Our target is a DMP19 family protein from Niabella, or possibly a single domain of it.

Here is its sequence: MDLTIPRNEYNLLTYAAYTRLRKKGNDAWSLLSKEDQELAALWILERDMHNGGFLRFIGNAGDQCITYAMRALRKIEAKECLKALIQLSGFIESLKSFFYHVRASDIASYLTDEERASIDSQNLNYRIHSNRLNEKIFREYSPQKNKNSCM

And here is the starting design, a 92-residue minibinder: MEKEEIEKLAKTMLEILRKGRETGDYDKAKEEFKELLKKKKKNANPSIVLILAALMVIFNVGLTFLSGKDDKEEDDEELEDMVEYFLYLLFD

The two are predicted to dock like this:
């Protein structure tokens, strides 16, 4: 379904974790290991930030997914991506503070042209700095488990 | 908003988060931090409101981190490091 992610840069660890999340059905996040929470959230984040941008991500993602994505980005030291995500999330949080209950999926209709431009700029900044995420993910999440599994 | 004031809010954020874990009452911790930020928003300009909103985001991440945990002291260090890291990224 989500075949818009470049295949040469596709991260097998994040996709596998996403598949495990989907198999568990609704409210599945708490059933995943910490590592799988992080990896699945990275897969969703990368899918959405490259295919619709932050407004798609926030419209689809719950608080758990956002949290696990930020945790993962810190863990792999993806500073610029993490900064962009925090700033974008803070912007949305400020709208909740000023407006009656605005659903994340409806926020686009309330944005001024300047606000949309700011979101688009931070989205582009995220995407530019996401080039090396696959390498960082493998470095952090690809331990030498095969060497230890025979015990 | 001055960096010193942000640092004080971060300290208070960590105290509220740790208290929530100690009592197991994360809803009360969330309301306590919201109330603190509401007081700070009272006369705040838009740029300060955005800073406070980012602090609320960081608090929610910390809350989710603690509410899913079974360990104690190691998690406290990791929480503090994470919050400080996020603040550095935003306000360097």
């Amino acid at each position: 379904m989500d075949l818009t992610i470049p295949r040469n840069e596709y991260n097998l660890l994040t996709y596998a974790a996403y598949t495990r999340l989907r198999k568990k059905g609704n409210d599945a996040w708490s059933l995943l290991s910490k590592e799988d929470q992080e990896l699945a959230a990275l897969w969703i984040l990368e899918r959405d930030m490259h295919n619709g941008g932050f407004l798609r991500f926030i419209g689809n993602a719950g608080d758990q997914c956002i949290t696990y994505a930020m945790r993962a980005l810190r863990k792999i030291e993806a500073k610029e991506c993490l900064k962009a995500l925090i700033q974008l999330s803070g912007f949305i949080e400020s709208l909740k503070s000023f407006f009656y209950h605005v659903r994340a999926s409806d926020i686009a209709s309330y944005l001024t042209d300047e606000e949309r431009a700011s979101i688009d700029s931070q989205n582009l900044n995220y995407r530019i700095h996401s080039n090396r995420l696959n390498e960082k993910i493998f470095r952090e999440y690809s331990p030498q488990k095969n060497k230890n599994s025979c015990m | 908003m001055e960096k010193e004031e942000i640092e004080k809010l971060a300290k208070t954020m960590l105290e509220i988060l740790r208290k929530g874990r100690e009592t197991g009452d994360y809803d009360k911790a969330k309301e306590e931090f919201k109330e603190l930020l509401k007081k700070k928003k009272k006369n705040a300009n838009p740029s300060i409101v955005l800073i406070l909103a980012a602090l609320m985001v960081i608090f929610n991440v910390g809350l989710t981190f603690l509410s899913g945990k079974d360990d104690k002291e190691e998690d406290d260090e990791e929480l503090e490091d994470m919050v400080e890291y996020f603040l550095y990224l935003l306000f360097d």

The site on the target is almost entirely helical. It offers the greasy side chains of Met70, Leu82 and Ile86, the small Thr67 and Gly90, and the positive charges of Lys34, Arg71, Arg74 and Lys79. The binder faced it with its third and fourth helices. Every structure and outcome here is a model's prediction, plausible but never measured.

We began with M82I, at a binder methionine that lay against the target's Arg74. Assessing M82I suggested poorer predicted binding. Isoleucine still reached Arg74, but binder Val57 lost the target's Glu93. Perhaps a stiff, branched side chain fitted less comfortably than flexible methionine.

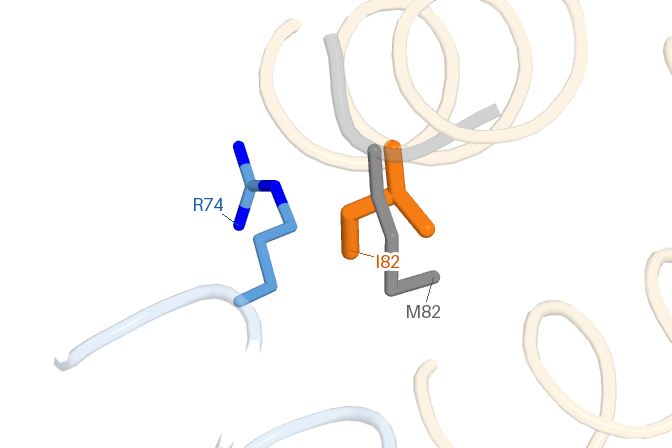
M82I beside the target's Arg74, with the old side chain gray, the new one orange and target residues blue. These views use one predicted model apiece and draw its polar contacts as dashes; the text counts only contacts that most of the models share.

Next came L90T, where the binder's leucine had rested on the target's Ile86. The predicted interaction benefited, and this became the best design so far. Threonine made no lasting contact itself, and binder Phe86 lost several. However, binder Asp81 gained a salt bridge to Arg74, Tyr88 a hydrogen bond to Lys79, and Met82 a contact with Met70. The smaller residue may have let the fourth helix settle differently.

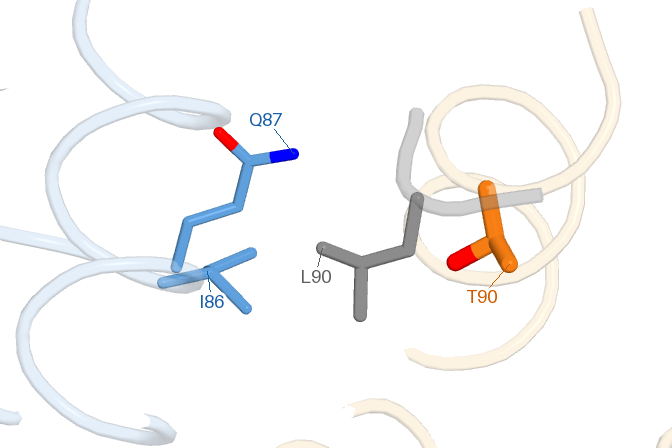
L90T with the target's Ile86 and Gln87.

Step three was A54N+F65L. Binder Ala54 had only grazed the target's Ile86 and Gly90, while Phe65 touched Thr67 and Arg71. Per the model, the pair probably enhanced recognition, and both changes were carried forward alongside L90T. Asparagine now leaned on Ile86, leucine kept Thr67, and binder Glu78 formed a salt bridge with Arg71. Removing the ring may have freed that arginine, though we cannot divide the credit.

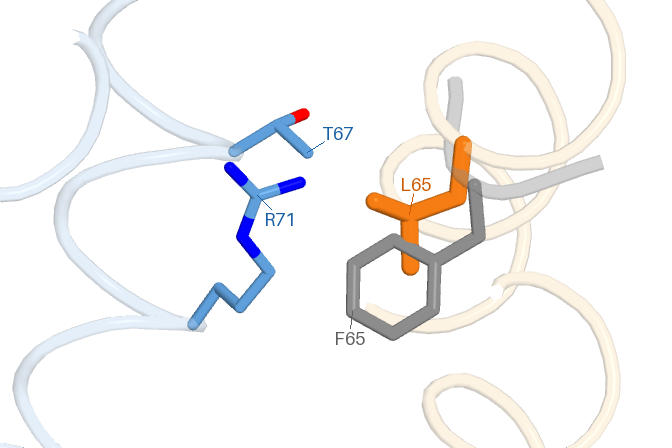
F65L with the target's Thr67 and Arg71.

In V61L+E74Y, binder Val61 had sat against the target's Thr67, and Glu74 had a salt bridge to Lys34. Predicted affinity fell far below the best design so far. The binder shifted, leucine met Met70 instead, and tyrosine found no steady partner. Binder Thr64 lost its hydrogen bond to Thr67, and Glu78 its salt bridges. The longer leucine may have pushed the helix out of place.

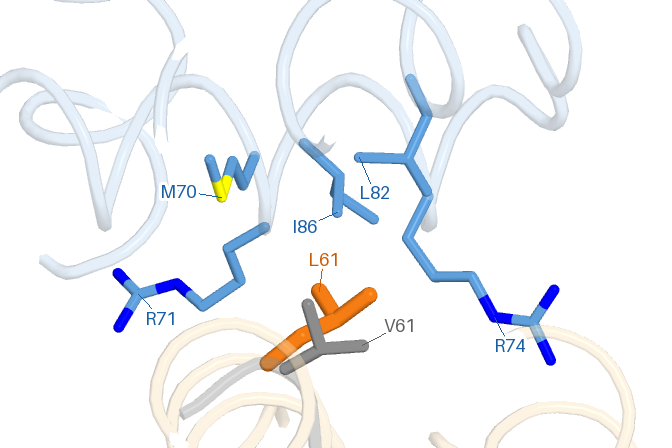
V61L, with the old binder laid onto the new pose, near the target's Met70, Arg71, Arg74, Leu82 and Ile86.

Step five returned to M82I, with the binder's methionine now touching both Met70 and Arg74 of the target. The variant was predicted to bind more weakly. Isoleucine held neither residue, and binder Asp81 no longer nestled against Arg74. Methionine's reach seemed to matter here.

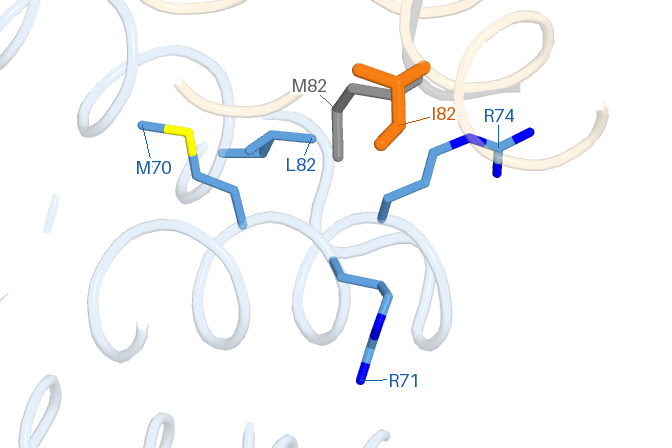
M82I among the target's Met70, Arg71, Arg74 and Leu82.

Then came A53V+N54H. Binder Ala53 had lain over the target's Gly90 and Ser94, and Asn54 against Ile86. The modelled interaction suffered badly. Both replacements kept those partners, but binder Ile58 lost Ile86 and Glu78 lost its bridge to Arg71. A glycine lets helices approach closely, so extra bulk from either change may have wedged them apart.

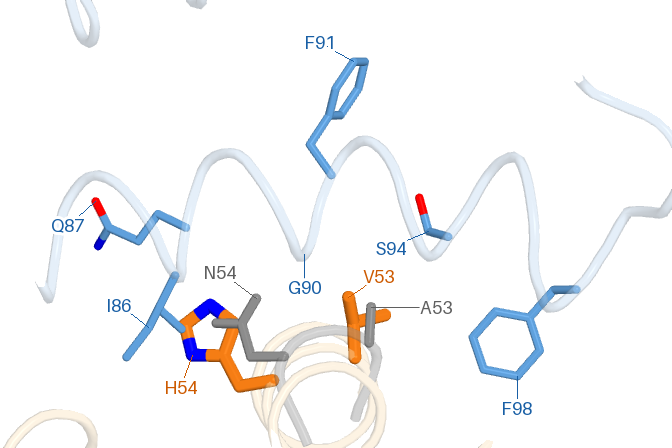
A53V+N54H with the target's Ile86, Gln87, Gly90, Phe91, Ser94 and Phe98.

V61H+E74Y revisited the binder valine on the target's Thr67 and the glutamate paired with Lys34. According to the model, it probably impaired recognition. Histidine touched Thr67 and Met70, tyrosine had no stable contact, and the hydrogen bonds from binder Thr64 and Tyr88 disappeared. Both variants shared the tyrosine, so leucine appeared more disruptive than histidine at 61.

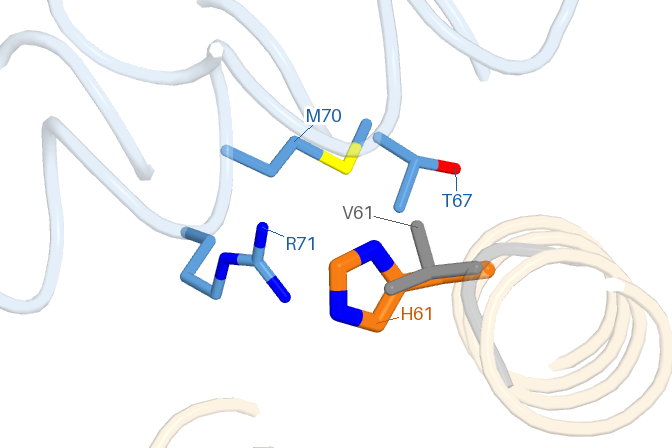
V61H with the target's Thr67, Met70 and Arg71.

Step eight was M56Q+N60H. Binder Met56 had rested against the target's Glu93, while Asn60 brushed Thr67 and Glu93. Expected affinity was diminished. Glutamine kept Glu93 and histidine only skimmed Thr67. Farther away, binder Glu78 traded Lys34 and Arg71 for Arg74. The local contacts offered little explanation.

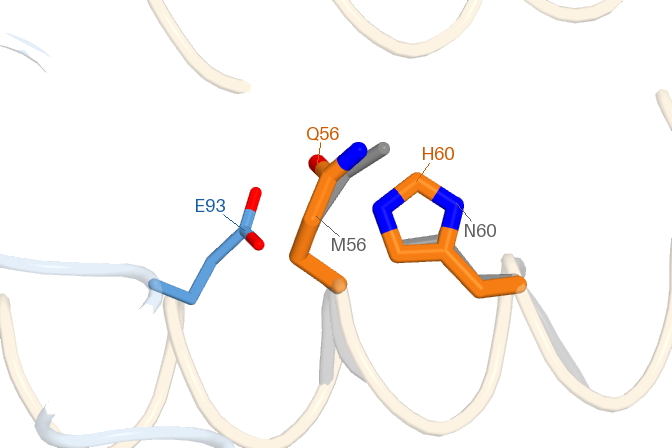
M56Q+N60H beside the target's Glu93.

With L65N we were back at the binder leucine covering the target's Thr67. The calculation predicted much poorer binding. Asparagine hardly reached Thr67 or Arg71, and binder Ile58 and Leu89 lost Ile86 and Leu82, respectively. This single change implied that the position needed nonpolar bulk, which a short amide could not supply.

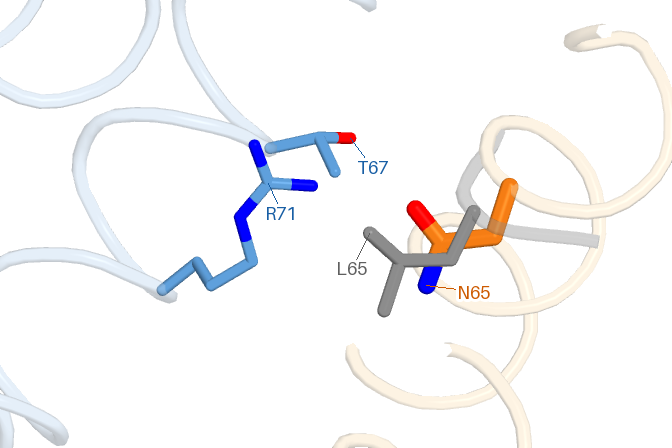
L65N with the target's Thr67 and Arg71.

L65Y+D70Q changed that same leucine on Thr67, along with binder Asp70, a loop residue touching the target's Lys34. The interaction was predicted to suffer. Tyrosine lay against Arg71 instead of Thr67, and glutamine only grazed Gln37 and Arg71. Uncovering Thr67 or losing an acid near Lys34 could each have been responsible.

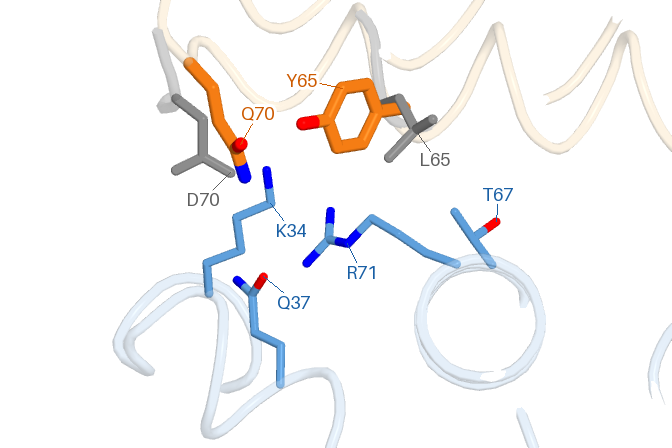
L65Y+D70Q with the target's Lys34, Gln37, Thr67 and Arg71.

Step eleven, E74Q, neutralized the binder glutamate that bridged to the target's Lys34. Per the model, recognition probably stayed intact, and the best design so far stood. Glutamine made only glancing contact with Lys34 and Arg71, and binder Thr64 lost its hydrogen bond. The salt bridge seemed dispensable, perhaps because binder Asp75 and Glu78 also paired with that lysine.

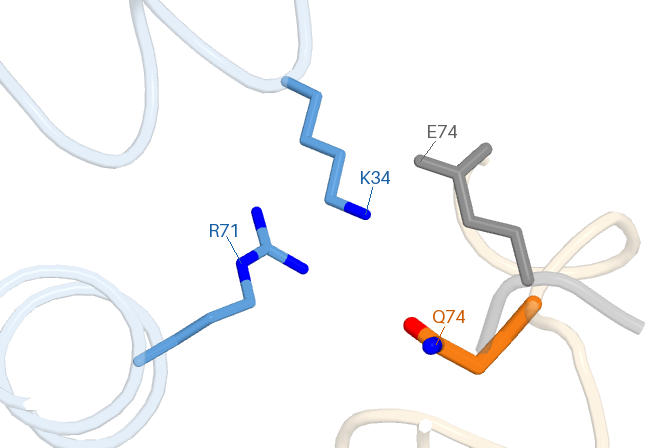
E74Q with the target's Lys34 and Arg71.

Next was T64R. The binder's threonine had touched the target's Gln64 and Thr67, hydrogen bonding to the latter. Predicted affinity dropped sharply. Arginine stayed against Thr67 and gained a salt bridge to Asp63, but gave up Gln64 and the hydrogen bond. Since that bond had just been lost without penalty, the likelier problem was a long, charged side chain in a spot suited to a compact one.

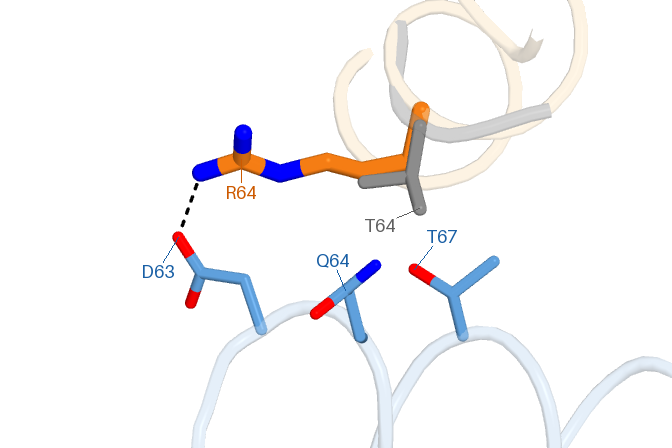
T64R with the target's Asp63, Gln64 and Thr67.

In I58A+D70E, binder Ile58 had pressed against the target's Ile86, and Asp70 against Lys34. For this pair, the model predicted far weaker binding. Neither replacement kept a steady contact, binder Val61 and Met82 lost Thr67 and Met70, respectively, and binder Lys69 came close to the like-charged Lys34. Trimming isoleucine plausibly left a hydrophobic gap, though the loop change may also have hurt.

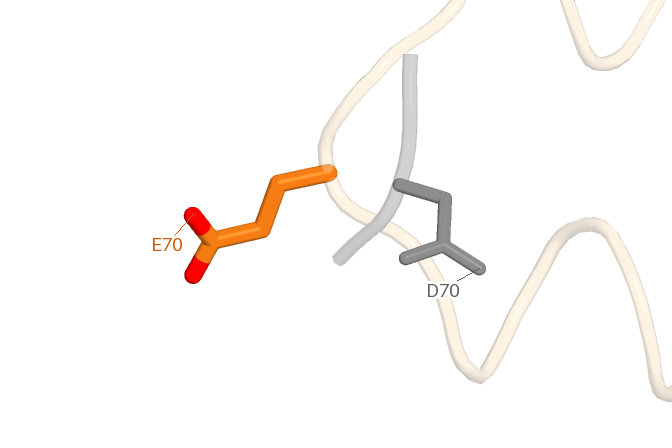
D70E, with the old binder laid onto the new pose and no target residue close enough to draw.

E74R reversed the charge of the binder glutamate paired with the target's Lys34. The computed interaction was essentially unaffected, and the change was not kept. Arginine sat near the positive lysine with no evident cost, perhaps because flexible side chains at an interface's edge can be screened by water.

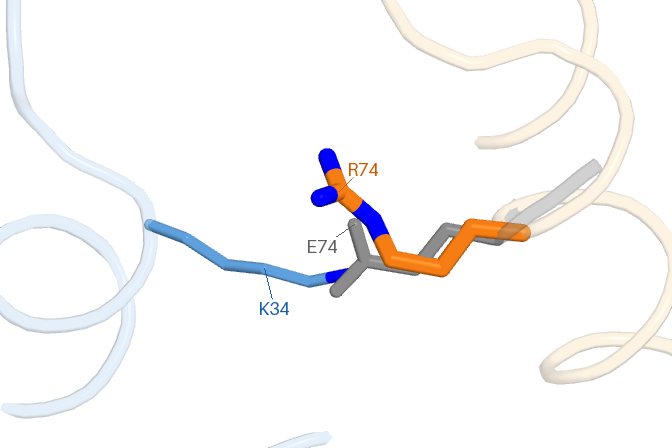
E74R beside the target's Lys34.

Step fifteen was N54I+V57E. Binder Asn54 had touched the target's Ile86, and Val57 its Met70 and Ser89. In the model, recognition was probably severely impaired. The binder could not be placed reliably, so there were no new contacts to interpret. Burying a charge beside Met70 would be costly, but the isoleucine was never tested alone.

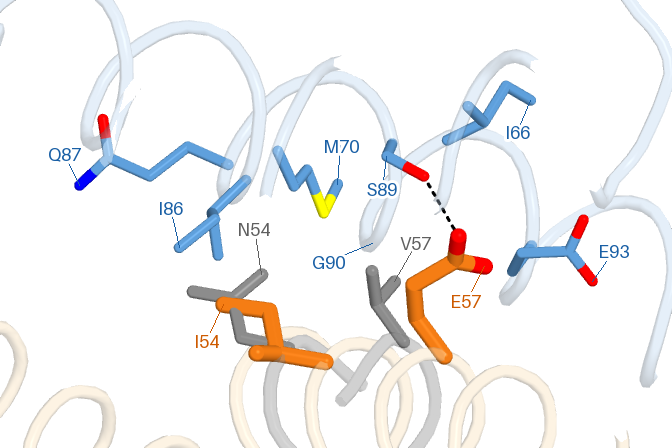
N54I+V57E with the target's Ile66, Met70, Ile86, Gln87, Ser89, Gly90 and Glu93.

M82Q+L89D made two greasy binder residues polar. Met82 had touched the target's Met70 and Arg74, and Leu89 its Lys79, Leu82 and Lys83. Computed affinity declined from the best design so far. Glutamine kept Arg74 and hydrogen bonded to the backbone of Met70, while aspartate retained only Lys83. The new bond apparently did not repay the lost nonpolar contact.

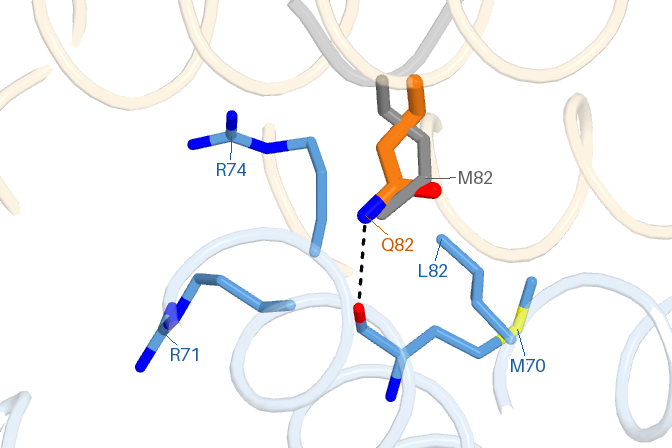
M82Q with the target's Met70, Arg71, Arg74 and Leu82.

E74F put an aromatic ring in place of the binder glutamate bridging to the target's Lys34. The prediction suggested roughly unchanged binding, so glutamate stayed. Phenylalanine found no steady partner, and nonpolar contacts reshuffled elsewhere. Such tolerance pointed to position 61 as the likelier culprit in the earlier pairs with E74Y, although tyrosine itself was never isolated.

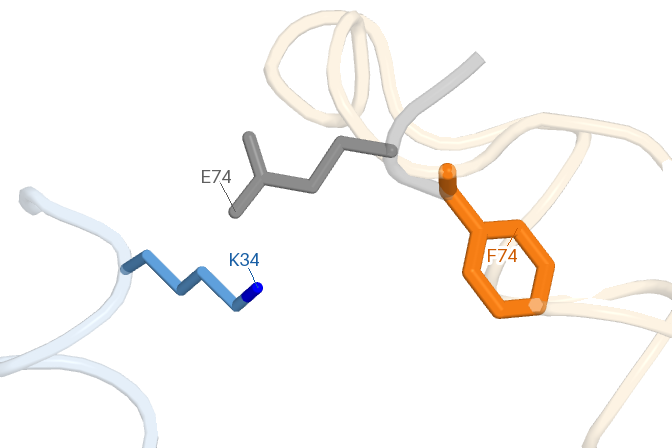
E74F beside the target's Lys34.

Then came Y85V, at a binder tyrosine spanning the target's Arg74, Lys79 and Leu82. The modelled interaction suffered. Valine reached only Leu82, and binder Tyr88 lost its hold on Lys79. The broad ring had probably been covering the nonpolar stems of both basic residues, which valine was too small to do.

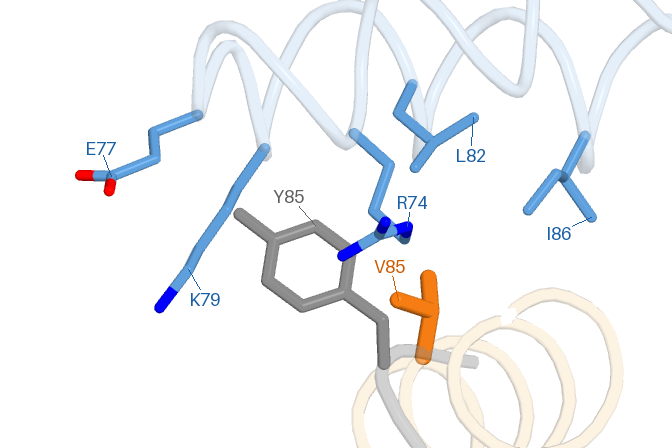
Y85V with the target's Arg74, Glu77, Lys79, Leu82 and Ile86.

The best design overall therefore carried A54N+F65L+L90T. It was predicted to bind far better than the start, and its interface was modelled with confidence.

Its sequence was: MEKEEIEKLAKTMLEILRKGRETGDYDKAKEEFKELLKKKKKNANPSIVLILANLMVIFNVGLTLLSGKDDKEEDDEELEDMVEYFLYLTFD

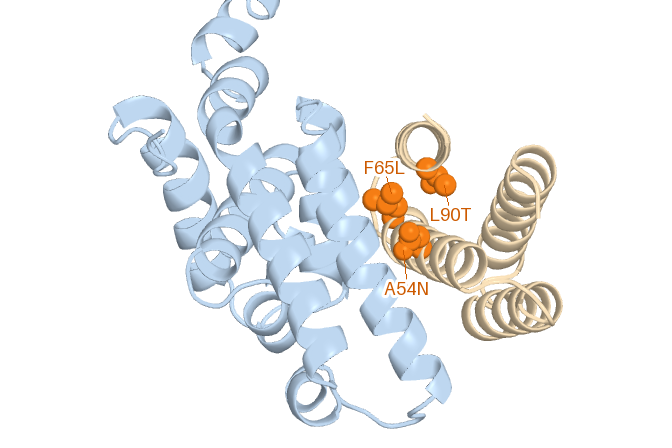
The whole final complex, with the target pale blue, the binder pale orange and side chains that differ from the start as orange spheres.

So what does this target want from a binder? The predictions favor a snug, largely nonpolar face. The clearest evidence supports leucine at binder position 65 and compact threonine at 64, both against the target's Thr67, flexible methionine at 82 across Met70 and Arg74, and a broad tyrosine at 85 over Arg74, Lys79 and Leu82. At binder position 90, they prefer threonine to leucine.

Paired changes suggest, less firmly, keeping the binder's Ala53 small over the target's Gly90, Asn54 and Ile58 against Ile86, Val57 beside Met70, Val61 on Thr67, and Leu89 on Leu82. Binder acids complement the target's basic rim in the model, but position 74 accepted neutral, positive and aromatic side chains alike.

The predictions argue against adding bulk where the helices meet closely, shortening side chains that cover nonpolar surface, and giving up a good fit for one new salt bridge or hydrogen bond.